# Fitting a Minibinder to an ArsR Family Regulator

How can a small helical protein hold on to a surface that mixes charged, polar and oily groups? The target, a bacterial transcriptional regulator of the ArsR family, presents helices rich in charged side chains beside strands and loops that offer backbone groups, an aromatic ring and sulfur. A binder has to cover this surface while making up for the water it displaces.

The target sequence is: MIIDHREATLARQCGHPCLEQVRLGDVLAALSDPVRLSIMCALSDGEERAWGDFCEPVAKSTLSHHMKVLREAGLIVTRHEGTRCFVRRRDEVDEIYPDLVSTVLSLAHRERNAKEGA

The starting binder, 69 residues long, is: SPEEVLAMVLELGERIRRQSSSYDEWHDRFMGSYDAIEAEVADQVTEKELFNIMAVADFIAYDAMRANQ

Folding the sequences together gives this model.
């Protein structure tokens, strides 16, 4: 017998801030950095990504710091399995701040596409 | 192997945790060791594999230290 709901709840409580702790200022501050915005854009489809697949133009220790900021702002959910770590966008933030993250990421995608198309 | 490197990294993380008063201090020290760890294990794991391993160790430390705050 598998108790998936309890395990998912415990992982959320242990690995991420509670939704009650998510604050608007922290969300906005986390999204204001170009590297963190790029990370969130890569996660915008809601699909899980392996930690090792992120190829940002910064040192890996710097990238780990950015991930820490995103996690503590409540914007990402992580899990691990053996030697691998996975990350996805935390959709539950949309319950607290409807349309905030989705709008920011939509605008970020448009900005990136305009620069690459030019 | 990735599993052997993970065991080594977890032991290092535990040692740093005993010397740290907060997760923020731990994270700075642990990530400050990144380049040295990478050089040490370069013939055992890829850059991609090491990034995953460091992230696993980070998650475990975060869970252990933030739960006590």
């Amino acid at each position: 017998m598998i108790i998936d709901h309890r395990e998912a709840t415990l992982a959320r409580q242990c690995g991420h801030p509670c939704l009650e702790q998510v604050r608007l200022g922290d969300v906005l501050a986390a999204l204001s950095d170009p590297v963190r915005l790029s990370i969130m854009c890569a996660l915008s489809d809601g699909e899980e990504r392996a930690w090792g697949d992120f190829c940002e133009p910064v040192a890996k220790s710097t990238l780990s710091h950015h991930m820490k900021v995103l996690r503590e702002a409540g914007l990402i959910v992580t899990r691990h399995e053996g030697t691998r770590c996975f990350v996805r966008r935390r959709d539950e933030v949309d319950e607290i701040y409807p349309d905030l993250v989705s709008t920011v990421l939509s605008l970020a995608h448009r900005e990136r596409n305009a620069k690459e198309g030019a | 192997s990735p599993e052997e490197v993970l065991a080594m990294v977890l032991e290092l993380g535990e040692r740093i945790r005993r010397q740290s008063s907060s997760y923020d201090e731990w994270h700075d020290r642990f990530m400050g060791s990144y380049d040295a760890i990478e050089a040490e294990v370069a013939d055992q794991v890829t850059e991609k594999e090491l990034f995953n391993i460091m992230a696993v160790a980070d998650f475990i430390a975060y869970d252990a230290m933030r739960a006590n705050q």

All structures here are computed, and every change in binding is a prediction that has not been measured. Each design is compared with the parent sequence, meaning the best one so far. Replacements are always in the binder, and target residues are identified as such.

## 1. F59Q and R66L

What happens when a ring becomes an amide and a charge becomes a hydrocarbon? F59Q replaces a phenylalanine lying against target G15, T78 and H80, and R66L removes a salt bridge to target E72.

Predicted affinity rises, and this design becomes the parent sequence. Q59 hydrogen-bonds to target T78 and stays against H80, while L66 only grazes E72. Binder H27 and N52 also gain hydrogen bonds. An amide plausibly suits these polar strand residues, though either replacement could be responsible.

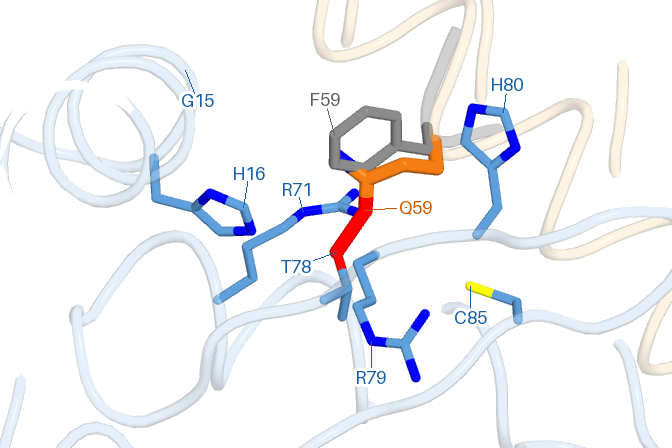
F59Q near target G15, T78 and H80, with the old side chain gray, the new one orange and target residues blue. The close-ups each come from a single predicted structure, whose polar contacts are dashed; some don't hold up in repeat predictions, and the text doesn't count them.

## 2. E3Q and A55S

How much do two conservative replacements matter? E3Q neutralizes a residue touching target T83, and A55S adds a hydroxyl to a methyl resting on target W51 and C85.

Predicted affinity falls sharply. Both new residues keep those neighbors, so the contacts explain little, although binder N52 loses its hydrogen bond to the target W51 backbone. Burying a hydroxyl among nonpolar groups may be costly.

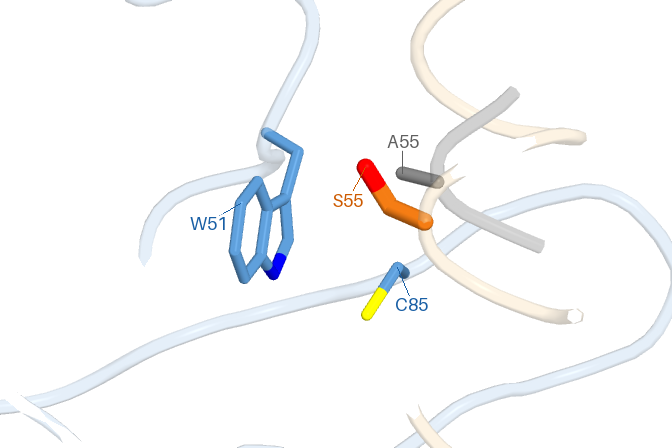
A55S beside target W51 and C85.

## 3. Y34S and F51M

Can two aromatic rings be spared? Y34S shortens a residue touching target K60, and F51M puts a flexible chain in place of a ring set against target W51, K60 and L63.

The modelled affinity falls. S34 has no lasting contact with the target, and M51 keeps K60 and L63 but trades W51 for G52. Either missing ring could leave the surface less well covered.

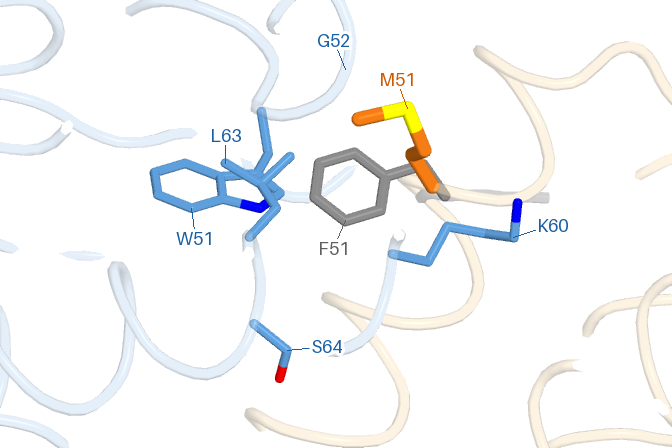
F51M among target W51, G52, K60 and L63.

## 4. P2M, L66V and Q69A

What can the ends of the chain contribute? P2M changes a residue touching target T83, L66V one that grazes target E72, and Q69A one with no regular partner.

Predicted affinity rises, making this the new parent sequence. M2 still touches target T83, while V66 and A69 make no lasting contact. Elsewhere, binder K48 regains a salt bridge to target D53, and binder F51 reaches target S64. The replaced residues' own contacts do not explain the gain, which may be indirect.

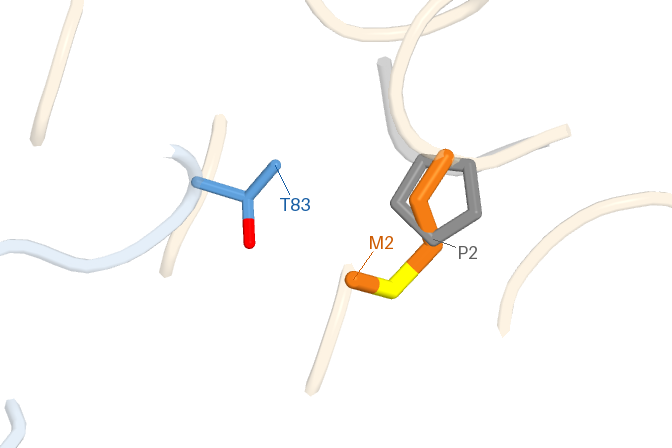
P2M next to target T83.

## 5. N52R, V56D and Y62D

How does the third helix respond to added charges? N52R replaces an amide that hydrogen-bonds to the backbone of target W51 and G52. V56D alters a valine nestled among target H80, T83, R84 and C85, and Y62D removes a ring from target R71.

Predicted affinity falls steeply, and the binder cannot be placed reliably. With no trustworthy contacts to read, one can only suspect that a buried carboxylate at 56, or an arginine near target R84, is unfavorable.

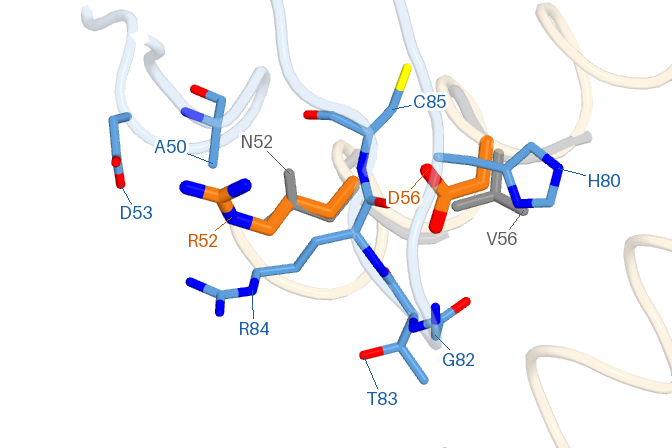
V56D and N52R laid onto the parent sequence's pose, near target H80, T83, R84 and C85.

## 6. V56L and D58E

What does one extra carbon in each of two side chains do? V56L enlarges the valine beside target H80 and C85, and D58E lengthens the acid paired with target R71.

The result is a large fall in computed affinity, with no dependable model of the complex. Chemical character is preserved at both positions, which suggests that shape or reach matters at one or both.

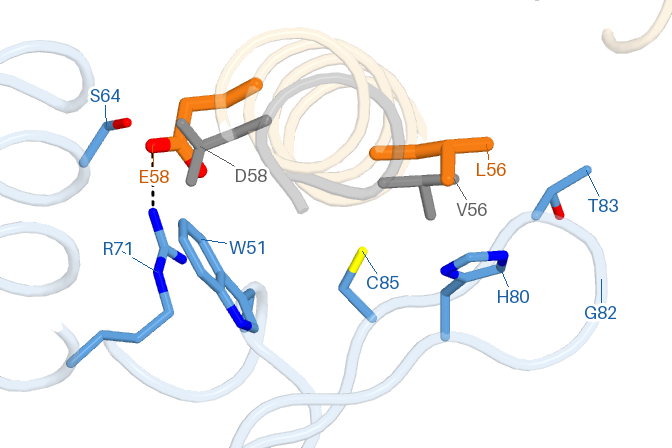
V56L and D58E with target R71, H80, T83 and C85.

## 7. Y23E, I60L and A67L

Would an acid suit the target's basic helix? Y23E replaces a tyrosine that leans on target K68 and hydrogen-bonds to R71. With it come I60L, against target H80, and A67L, at the fringe of target G15.

Predicted affinity falls a long way. E23 forms a salt bridge with target K68, but loses the bond to R71 and sits near the like charge of E72. L60 keeps its contact, and L67 reaches target R12 and G15. The new bridge may not repay the loss of the tyrosine.

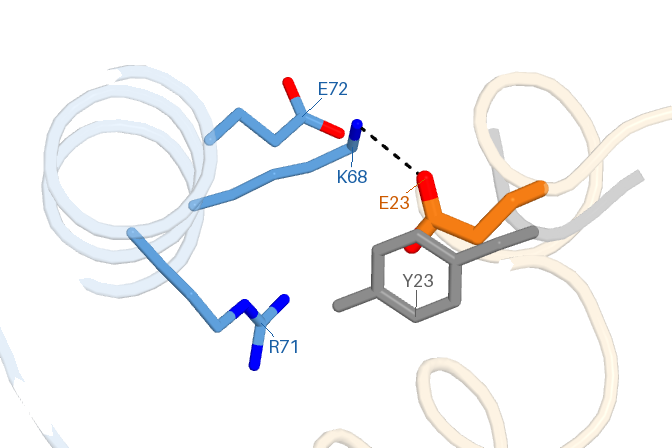
Y23E facing target K68, R71 and E72.

## 8. K48Q and V56K

Can a positive charge move along the helix? K48Q removes the lysine paired with target D53, and V56K puts one where valine meets target H80, T83, R84 and C85.

Expected affinity falls heavily, and the binder's position becomes uncertain. A salt bridge is given up, and a long cation probably fits poorly in the valine's niche beside target R84.

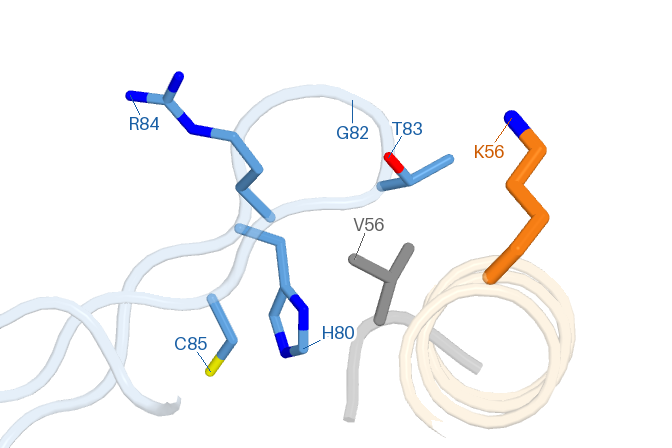
V56K near target H80, T83, R84 and C85.

## 9. A55R and Q59N

What if one side chain grows while another shrinks? A55R enlarges the alanine on target W51 and C85, and Q59N shortens the amide bonded to target T78.

There is a marked fall in predicted affinity. R55 hydrogen-bonds to target S64 and touches M67, and N59 bonds to target T78 and H80. However, binder N52 loses its bond to the target W51 backbone, and binder F51 leaves target S64. The arginine's bulk may disturb its neighbors' fit.

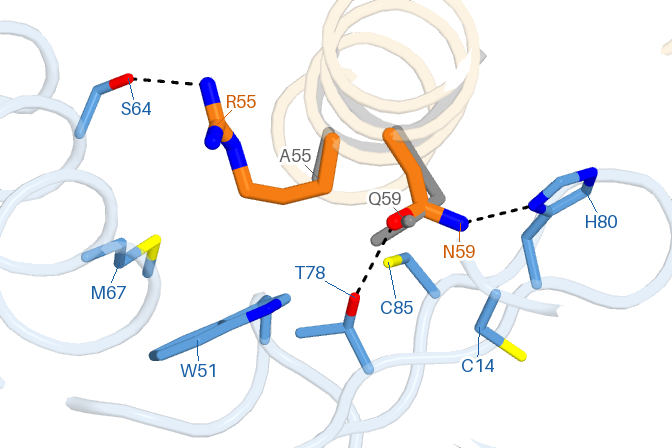
Q59N and A55R with target W51, S64, T78 and H80.

## 10. N52T, I53F and N68D

Can a hydroxyl stand in for an amide? N52T replaces the residue bonded to the backbone of target W51 and G52. I53F changes one that just brushes target T83, and N68D one with no steady partner.

Predicted affinity falls substantially. T52 still touches target R84 but makes no backbone hydrogen bonds, while F53 and D68 add no contacts. The lost bonds are the likeliest cause, since threonine lacks asparagine's reach.

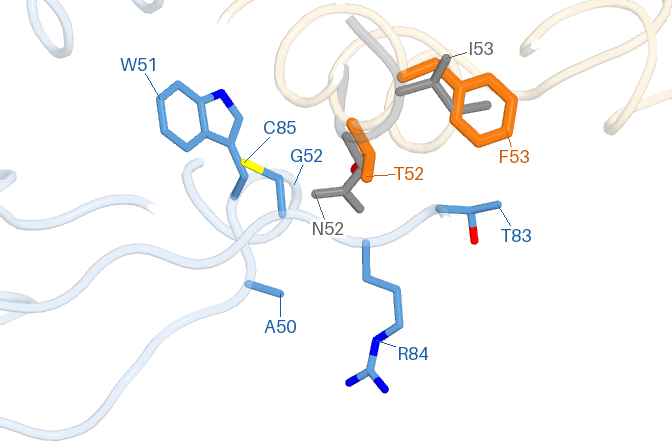
N52T and I53F near target W51, G52, T83 and R84.

## 11. E47Q and F51N

How do amides fare around target K60? E47Q neutralizes an acid touching that lysine, and F51N replaces the ring lying against target W51, K60, L63 and S64.

Modelled affinity falls far below that of the parent sequence. Q47 keeps its contact, but N51 touches only target C55 and L63. A small polar group probably cannot cover this largely nonpolar patch.

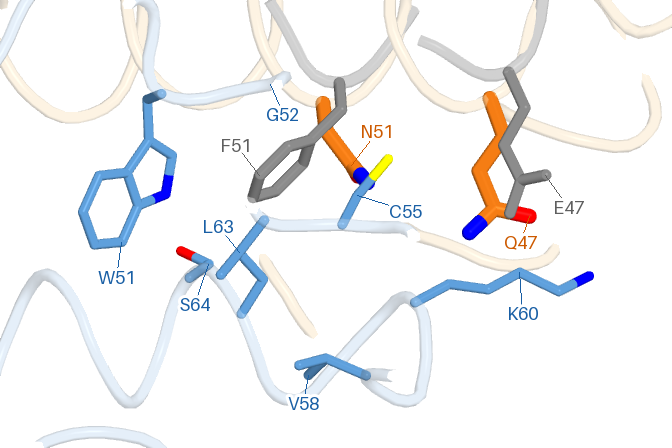
F51N and E47Q with target W51, C55, K60 and L63.

## 12. I53Y and A55L

Does more bulk give a closer fit? I53Y enlarges a residue at the edge of target T83, and A55L the alanine on target W51 and C85.

Predicted affinity falls greatly. Y53 settles against target T83 and L55 adds target M67, but binder M2, H27 and E47 each lose a contact. Leucine is nonpolar, so if position 55 is responsible, crowding is the likely reason.

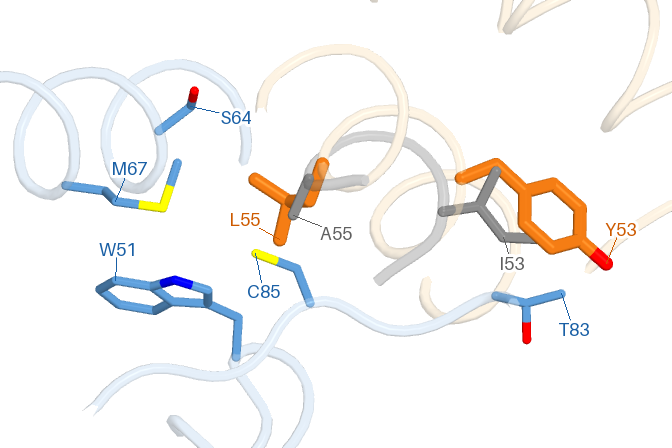
A55L and I53Y beside target W51, M67, T83 and C85.

## 13. F51L and D58E

Is it enough to keep one residue oily and another acidic? F51L replaces the ring against target W51, K60, L63 and S64, and D58E extends the partner of target R71.

Computed affinity falls sharply. L51 shifts to target G52 and C55, keeping only K60. E58 hydrogen-bonds to target S64 and leaves R71. Although new salt bridges form to target K60, they apparently cannot offset these losses.

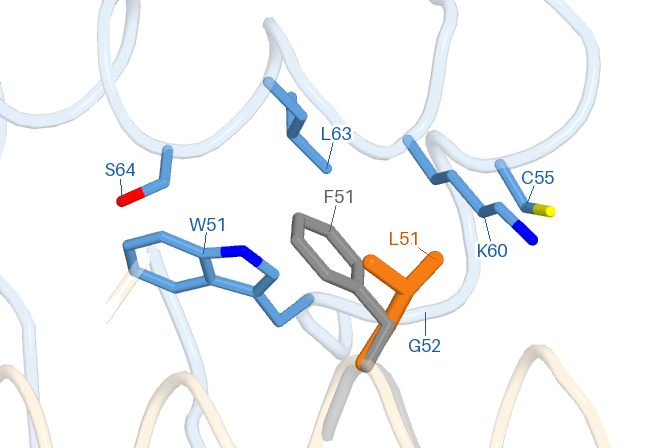
F51L among target W51, G52, C55, K60 and L63.

## 14. H27F, V56T and D58Q

What about replacements of broadly similar shape? H27F changes a ring that hydrogen-bonds to target S64 and touches H65 and K68. V56T adds polarity beside target H80, T83, R84 and C85, and D58Q neutralizes the partner of target R71.

Predicted affinity falls. F27 keeps its neighbors without the hydrogen bond, T56 retains only target H80, and Q58 turns to target S64. Each gives something up, so the cost may be shared.

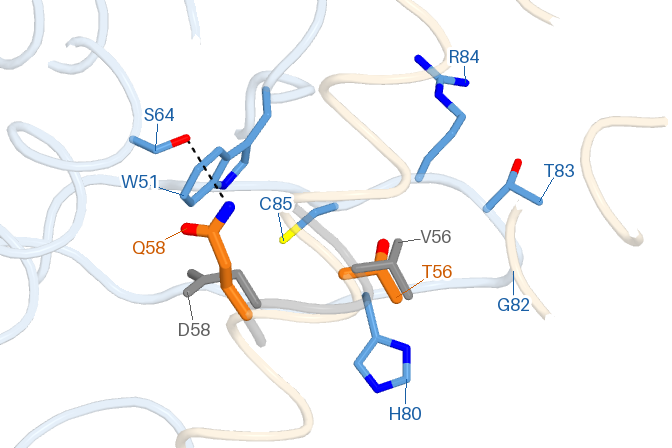
V56T and D58Q near target S64, H80, T83 and C85.

## 15. Y23Q and N52H

Can other hydrogen-bonding groups do the same jobs? Y23Q replaces the tyrosine bonded to target R71, and N52H the amide bonded to the backbone of target W51 and G52.

A steep fall in affinity is predicted. Q23 bonds to target K68 instead. H52 touches more of the target and bonds to the backbone of G52 and C85, but not W51. Binder H27 and F51 both leave target S64, suggesting that the binder sits differently.

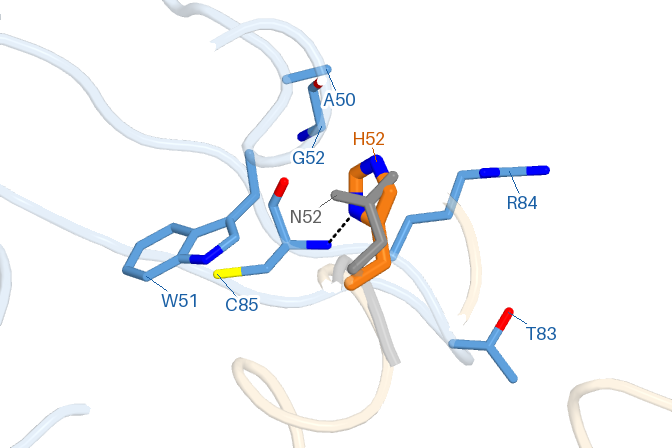
N52H with target A50, W51, G52, R84 and C85.

## 16. E47D, D58H and A67K

What follows from rearranging the charges? E47D shortens the acid by target K60, D58H replaces the partner of target R71, and A67K adds a cation near target G15.

Predicted affinity falls by a wide margin. D47 gains a salt bridge to target K60, but H58 merely touches target S64, and K67 lies against the positive target R12. Losing the pairing with R71 is again a plausible cause.

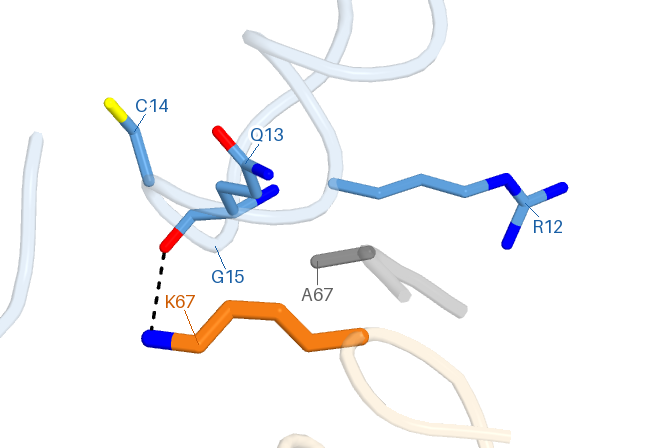
A67K near target R12 and G15.

## 17. Y23R, A55E and A67M

Could target R71 take a different partner? Y23R replaces the tyrosine bonded to it, A55E puts an acid where alanine meets target W51 and C85, and A67M lengthens a residue skimming target G15.

The modelled affinity falls drastically. E55 does pair with target R71 and bond to S64, but binder N52 loses its bonds to target W51 and G52. R23 brings a like charge near R71, and M67 has no lasting contact. Crowding and repulsion may both contribute.

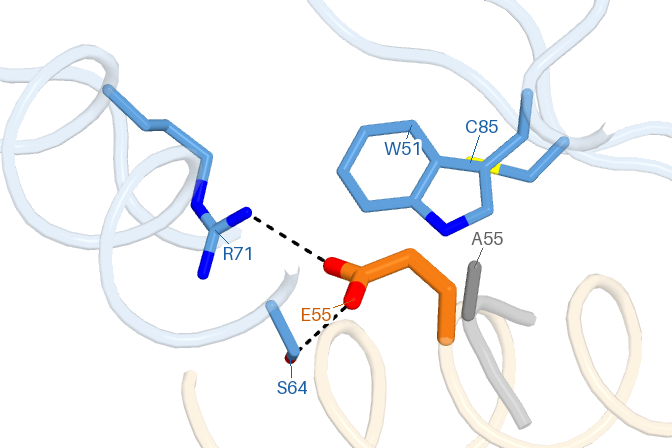
A55E with target W51, S64, R71 and C85.

## 18. D24E, E47A and A67M

How sensitive is the rim of the interface? D24E lengthens an acid paired with target K68 and close to E72. E47A trims the residue touching target K60, and A67M extends the one by target G15.

Predicted affinity falls. E24 keeps its salt bridge and avoids target E72, and M67 touches target G15 and H16, but A47 loses its contact. That loss may matter, though the contacts give no clear explanation.

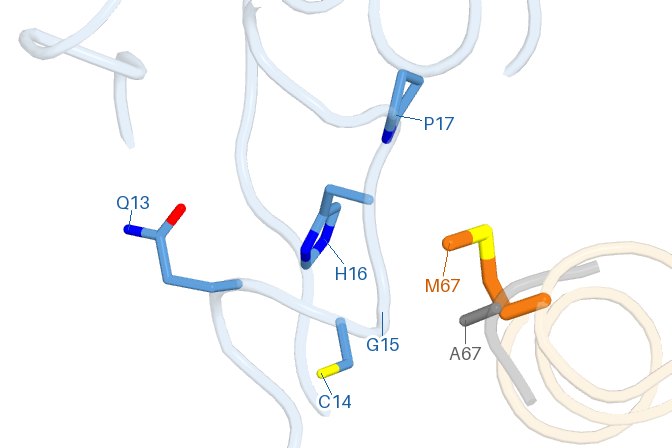
A67M beside target G15 and H16.

## What this target wants

Design 4 is the best overall. It differs from the start by P2M, F59Q, R66V and Q69A, its modelled interface is confident, and its predicted affinity is far higher.

Its sequence is: SMEEVLAMVLELGERIRRQSSSYDEWHDRFMGSYDAIEAEVADQVTEKELFNIMAVADQIAYDAMVANA

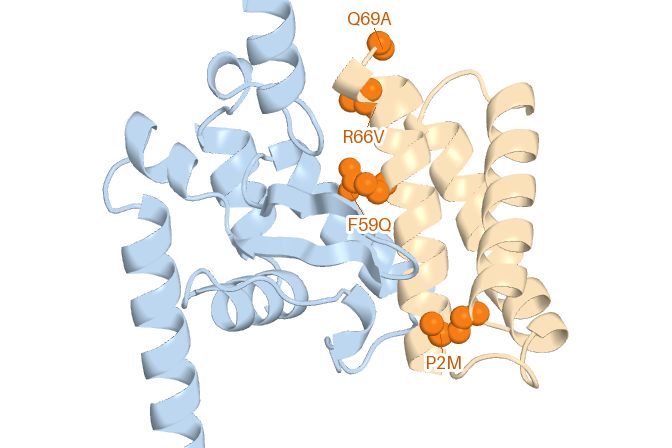
The final complex, with the target pale blue, the binder pale orange and the side chains that differ from the start as orange spheres.

Because replacements always came in groups, the preferences at single positions are inferences. The predictions favor a closely fitted third helix in the binder. Position 51 suits an aromatic ring against target W51, K60 and L63, and position 52 an asparagine bonded to the target backbone. Position 55 favors a small, nonpolar alanine, and position 56 a compact, branched valine among target H80, T83, R84 and C85.

Around this core, the predictions favor binder K48 paired with target D53, the short acid D58 paired with target R71, and the amide Q59 bonded to target T78. On the second helix, binder Y23 and H27 combine ring contacts with hydrogen bonds to target R71 and S64. Position 66 needs no salt bridge.

The predictions disfavor bulk, charge or polarity at 55 and 56, losing the ring at 23 or 51, and lengthening or neutralizing the acid at 58. New contacts are best avoided when they come at the expense of this core.